The binder covers a β-sheet face of a bacterial ribonuclease P protein component, part of the enzyme that matures transfer RNA, along with the neighbouring loops. This surface has a hydrophobic centre and a largely basic rim.

Target: MRTPSLSKHFHSSKNLRIFFVEDGKTDLRIVVSKKNFKLAVTRNKIKRRVKEIFKNNHLFFNNGSFVFVAYKPFAELSFKEASVEIVNAVKSSIHNKVKK

Starting design, a 91-residue minibinder: SEEEELIELLLRLIIRIYRILLKRIDKRAEHFSEETKKKLRKPLDKFDSIIEKFAKSDGFTDDEIDDYVEDFLETADVILDILFEEEEEEQ

Modelled complex:
Amino acid sequence: MRTPSLSKHFHSSKNLRIFFVEDGKTDLRIVVSKKNFKLAVTRNKIKRRVKEIFKNNHLFFNNGSFVFVAYKPFAELSFKEASVEIVNAVKSSIHNKVKK
Amino acid sequence: SEEEELIELLLRLIIRIYRILLKRIDKRAEHFSEETKKKLRKPLDKFDSIIEKFAKSDGFTDDEIDDYVEDFLETADVILDILFEEEEEEQ
Repeated sequence: MRTPSLSKHFHSSKNLRIFFVEDGKTDLRIVVSKKNFKLAVTRNKIKRRVKEIFKNNHLFFNNGSFVFVAYKPFAELSFKEASVEIVNAVKSSIHNKVKK
Repeated sequence: SEEEELIELLLRLIIRIYRILLKRIDKRAEHFSEETKKKLRKPLDKFDSIIEKFAKSDGFTDDEIDDYVEDFLETADVILDILFEEEEEEQ
């Protein structure tokens, strides 16, 4: 059984990756590459959706910043499906970093 | 500025991933076959090139930065896959 690439160290799926960085801040950087999304309007729409999900679910409960990476299949998720995956991934990322 | 802080966030992430990969490589290096060493050469060279570009990033747009981050992650995935295959062959 093959282990997904970075998932052993960070949250990774076919839809997205989330990295938690303990930098004493609450920043969110949303990475949406032209390789995955050619149109700027699409990239901006994805950024707005991710920002809304973080805000609506109050994902600011640690002294650290997030880097979010969107892949092509993420755009096909419903808002609810995206919210569920993001919330679960954020909680997993925080848990792993607190343990060291 | 906010833009500089977000670039610093990405650099910290890239450096952390780089250190994780180097640690895994160092741990297994004595056991690498010649095939594994050959497979690692190109992606490691590309990895270093991307890190150099990021460290010298002056005037890059957000789109360019995002593209470099994606290239970095893809290259990291290639390296991890090679290391995972090496570990399975030794079991």

Binder helices 1 and 3 lie across target F19, V21, V31, V67 and V69. All structures and outcomes here come from computational prediction, and binding has not been measured. Each candidate is compared with the parent sequence, the best design up to that point, and every swap is in the binder.

## Candidate 1: D66E + L80A

In helix 3, D66 forms a salt bridge with target R29 and contacts V31 and V32, while L80 rests against target S5 and L6. The candidate is predicted to bind much worse. E66 keeps a backbone hydrogen bond to target V32 but pairs with K47 instead of R29, and A80 retains only target L6. The longer acid may fit poorly, though lost packing could also contribute.

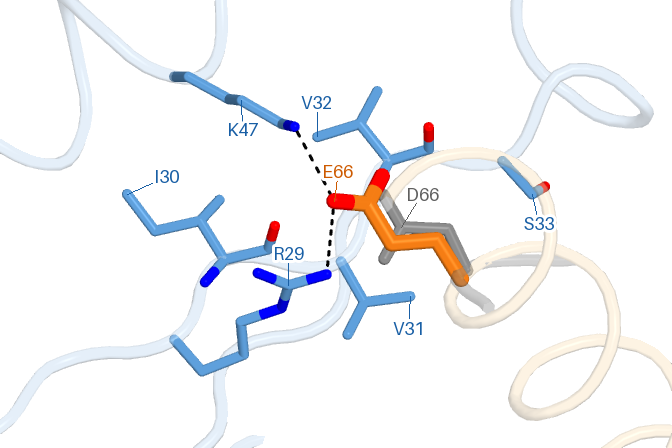
D66E beside target R29, V32 and K47, with the old side chain gray, the new one orange and target residues blue. The close-ups each come from a single predicted structure, whose polar contacts are dashed; only those that persist from model to model count as bonds in the text.

## Candidate 2: D63V + F84M

D63 in helix 3 pairs with target R43 and lies against K34; F84, further along, touches target T3. Predicted affinity decreases sharply. No reliable binding mode emerges, so contacts cannot explain the result, although valine cannot form the salt bridge.

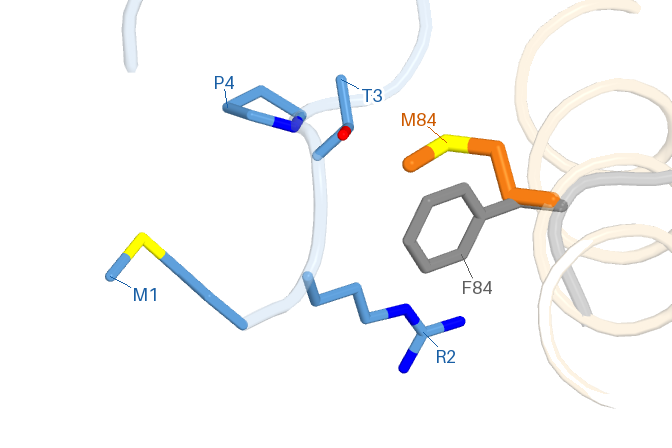
F84M near target R2, T3 and P4, with the variant overlaid on the parent's pose.

## Candidate 3: E70Q + F84G

E70 in helix 3 touches target S33, and F84 meets target T3. This pair is expected to make a stronger binder and becomes the parent sequence. Q70 keeps target S33, adds Y71 and hydrogen-bonds to N36, while G84 has no lasting contact. The amide may suit this polar pocket, but neither swap is tested alone.

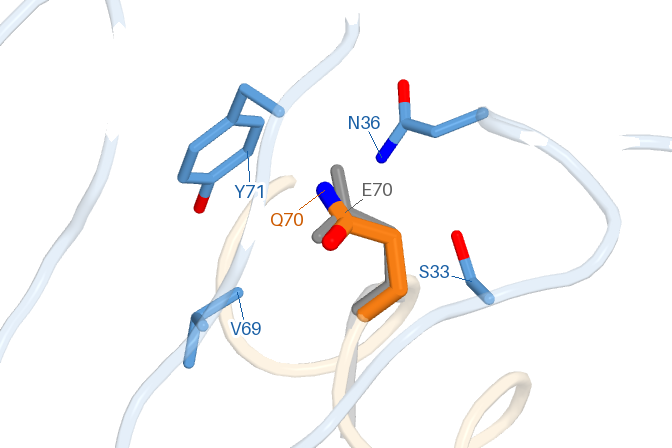
E70Q among target S33, N36 and Y71.

## Candidate 4: L10I + L80V

L10 in helix 1 sits against target R29 and V67, and L80 against target L6. The variant is inferior by the score. Both β-branched replacements keep the same partners, so the contacts offer no clear explanation.

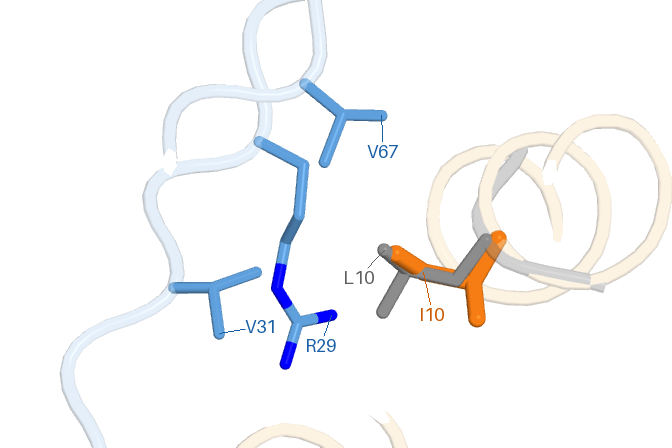
L10I beside target R29, V31 and V67.

## Candidate 5: L13P + I20N

In helix 1, L13 nestles among target F19, V21 and V67, whereas I20 only grazes target L6 and S7. A far weaker binder is expected, and the model cannot place it reliably. Proline probably disrupts the helix where it meets the hydrophobic centre.

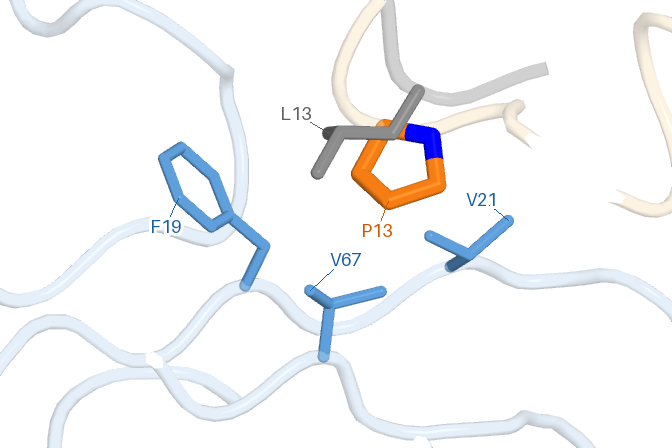
L13P near target F19, V21 and V67, with the variant overlaid on the parent's pose.

## Candidate 6: R16E + D63W

R16 in helix 1 brushes target S7, K8 and F20, and D63 pairs with target R43. Predicted affinity decreases. E16 makes no persistent contact, W63 keeps only target K34, and binder D66 loses a salt bridge to target K47. Weaker charge pairing along the basic rim is a plausible cause.

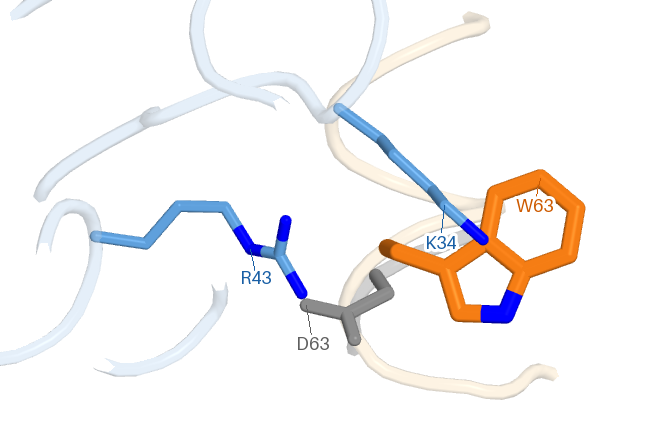
D63W beside target K34 and R43.

## Candidate 7: R12N + D62F

R12 in helix 1 pairs with target D23 and lies near K25; D62 in helix 3 pairs with target R29. The candidate is predicted to bind far worse, with no dependable docking. Each swap removes a salt bridge, and either loss could matter.

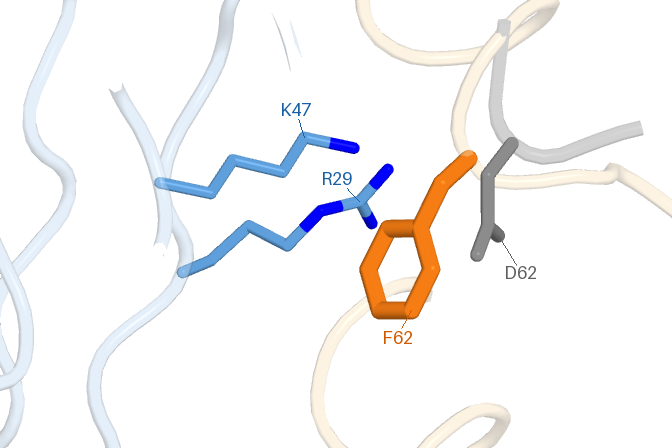
D62F near target R29 and K47, with the variant overlaid on the parent's pose.

## Candidate 8: D66E + E87L

In this parent, D66 bridges both target R29 and K47, while E87, late in helix 3, has no regular partner. The result is markedly inferior by the score. L87 reaches target L6 and F10, but E66 again gives up target R29, and binder D63 loses target R43. The repeated pattern suggests that position 66 needs the shorter acid.

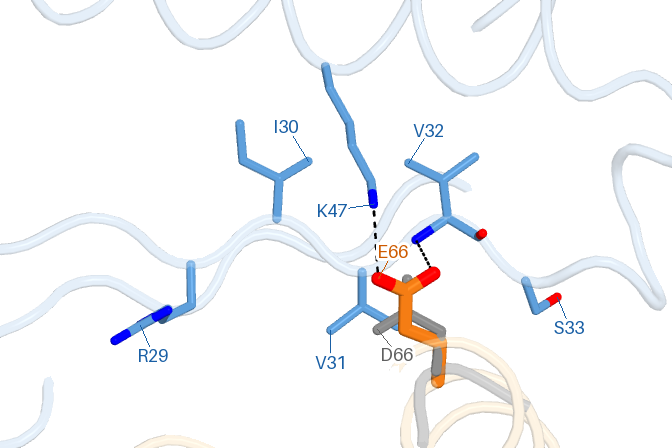
D66E among target R29, V31, V32 and K47.

## Candidate 9: I17F + D77W

I17 in helix 1 contacts target L6 and F19, and D77 in helix 3 pairs with target R17. Predicted affinity decreases steeply, and the binder's placement is uncertain. Two bulky rings may crowd the interface, and tryptophan cannot replace the acid's charge.

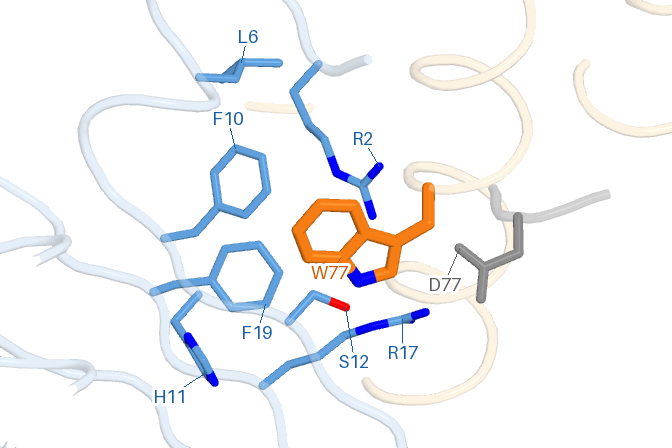
D77W near target F10, R17 and F19.

## Candidate 10: Q70L + L73D

Q70 engages target S33, N36 and Y71, and L73, a turn further on, covers target F19 and V69. This design is expected to be a weaker binder. L70 touches target S33 and K35 but cannot hydrogen-bond to N36. D73 pairs with target R17 and hydrogen-bonds to Y71, which apparently does not repay the lost contacts.

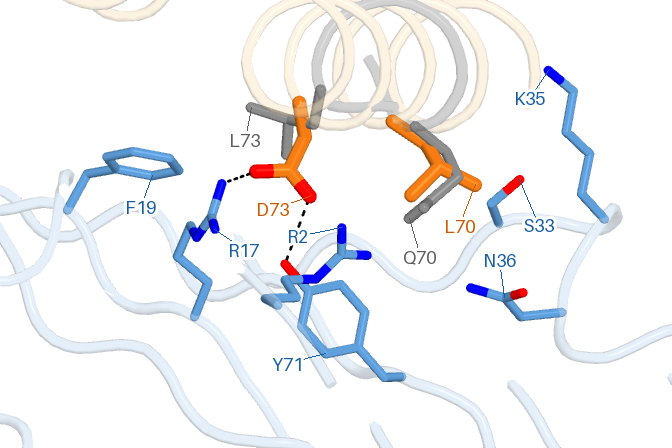
Q70L + L73D among target R17, F19, S33 and Y71.

## Candidate 11: E5R + I20N

E5 in helix 1 sits near the like-charged target D27, and I20 skims target L6 and S7. The candidate is predicted to bind better and is carried forward as the parent sequence. R5 forms a salt bridge with target D27, N20 hydrogen-bonds to the target L6 backbone, and binder R16 gains bonds to the target K8 and F20 backbone. Both swaps may help, and I20N now looks an unlikely culprit in candidate 5.

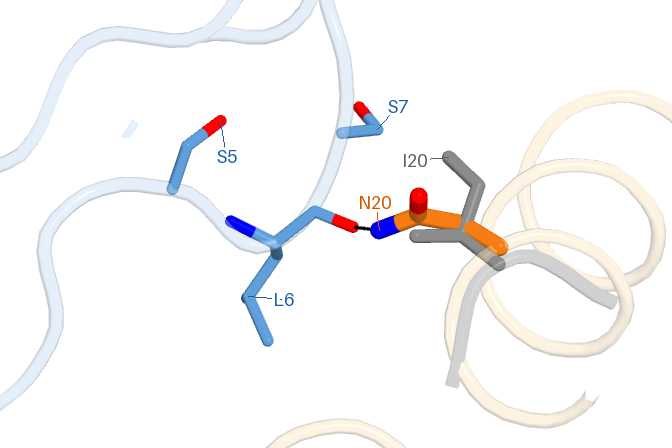
I20N beside target S5, L6 and S7.

## Candidate 12: L9W + R24L

In helix 1, L9 fits against target V21, S65 and V67, while R24 hardly reaches target S5. A much weaker binder is expected. W9 leaves target V21, touches R29 and hydrogen-bonds to D23; L24 only grazes target L6. The binder shifts and its L10 loses target V67, suggesting that tryptophan is too large here.

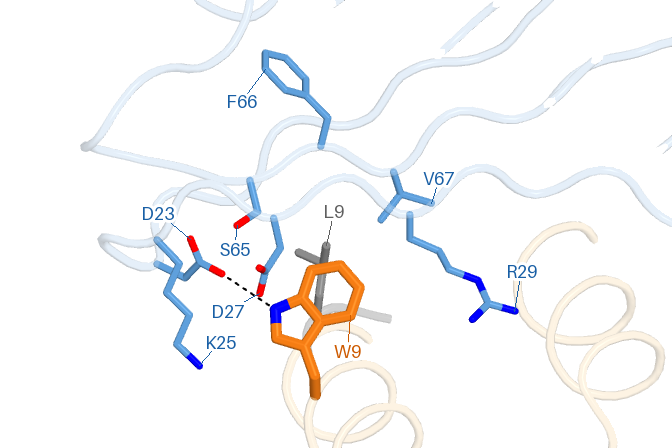
L9W among target D23, R29, S65 and V67.

## Candidate 13: R16V + L73V

R16 now hydrogen-bonds to target S7 and the backbone of K8 and F20, and L73 covers target F19 and V69. Predicted affinity decreases greatly. V16 merely brushes target S7, and V73 keeps only target F19. Valine probably lacks the reach for either site, and its side chain cannot hydrogen-bond.

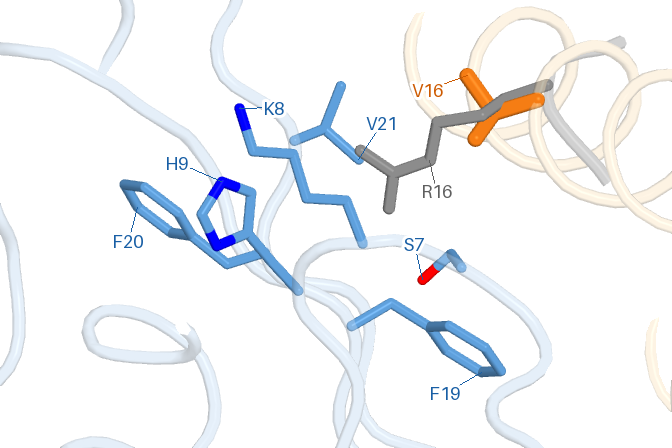
R16V near target S7, K8 and F20.

## Candidate 14: R24N + L73T

R24 has marginal contact with target S5, and L73 spans target F19 and V69. The variant is far inferior by the score. N24 has no stable partner, while T73 keeps target F19 and hydrogen-bonds to Y71. All three replacements at 73 lose target V69, which points to a need for leucine's hydrophobic reach.

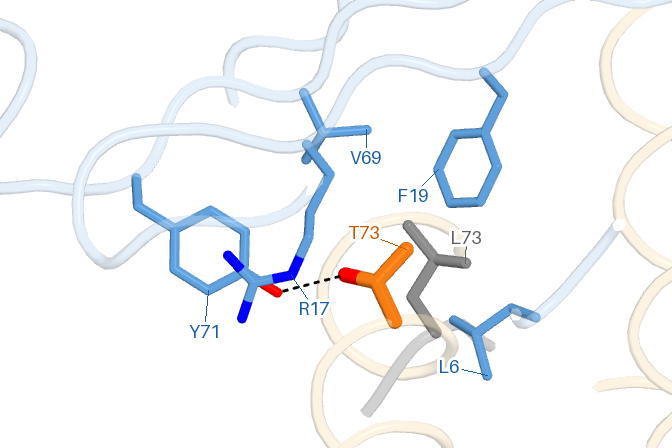
L73T among target F19, V69 and Y71.

## Candidate 15: E74R + A76D

In helix 3, E74 pairs with target K35, and A76 lightly touches target L6. The candidate is predicted to bind much worse. D76 gains a salt bridge to target R17, but R74 finds no partner and binder R16 loses its bonds to the target backbone. A positive charge facing the lysine-rich loop is probably unfavourable.

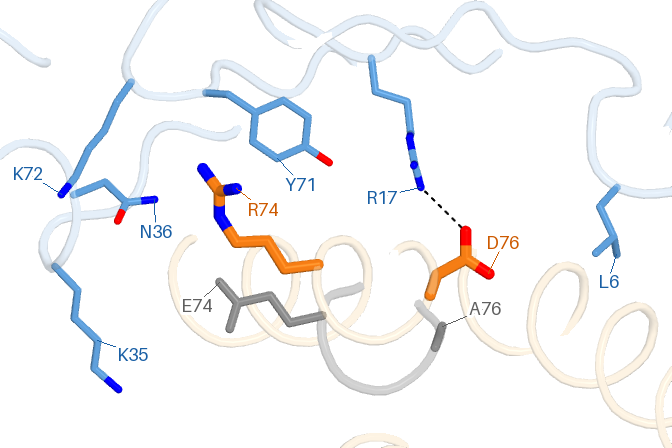
E74R + A76D near target R17 and K35.

## Candidate 16: D66L + D81F

D66 holds target R29, K47 and the V32 backbone, while D81 in helix 3 just reaches target T3. Predicted affinity decreases substantially. The binder docks differently, with L66 on target F19 and V69 and F81 on target P4. This suggests that the aspartate helps set the binder's position.

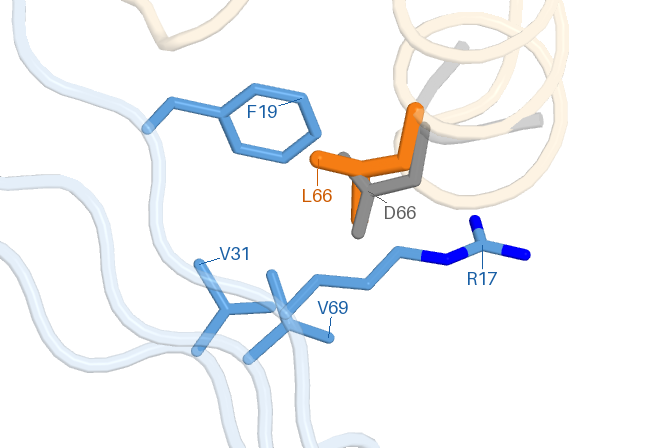
D66L near target F19 and V69, with the parent binder overlaid on the new pose.

## The resulting design

Candidate 11 is the best overall, carrying E5R + I20N + E70Q + F84G. It is predicted to bind better than the starting design, and its interface is modelled with confidence.

Final sequence: SEEERLIELLLRLIIRIYRNLLKRIDKRAEHFSEETKKKLRKPLDKFDSIIEKFAKSDGFTDDEIDDYVQDFLETADVILDILGEEEEEEQ

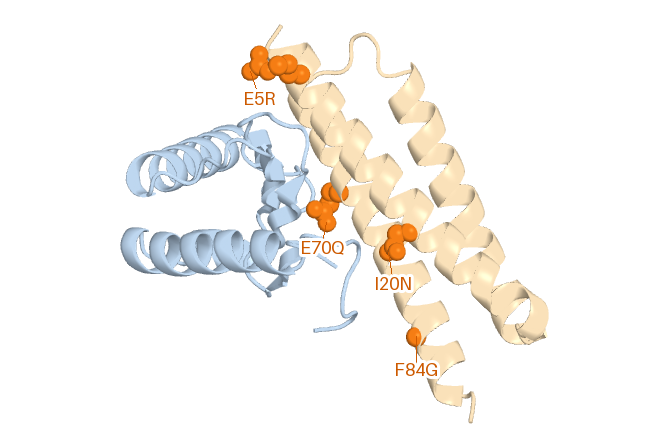
The final complex, with the target pale blue, the binder pale orange and side chains that differ from the start as orange spheres.

## What the target wants from a binder

The predictions favor medium-sized aliphatic side chains over the sheet: binder L9, L10, L13, I17 and L73 cover target F19, V21, V67 and V69. The basic rim calls for acids, with binder D63 facing target R43, E74 facing K35, D77 facing R17, and the short D66 between R29 and K47.

At the edges, the preferred design places arginine at 5 opposite target D27, arginine at 16 and asparagine at 20 along the target's N-terminal loop, and glutamine at 70 beside target S33 and Y71. Because swaps come in pairs, these individual roles are inferences. The predictions argue against proline or large rings in the centre, shorter side chains at 73, glutamate at 66, and removing or reversing the rim's acidic charges.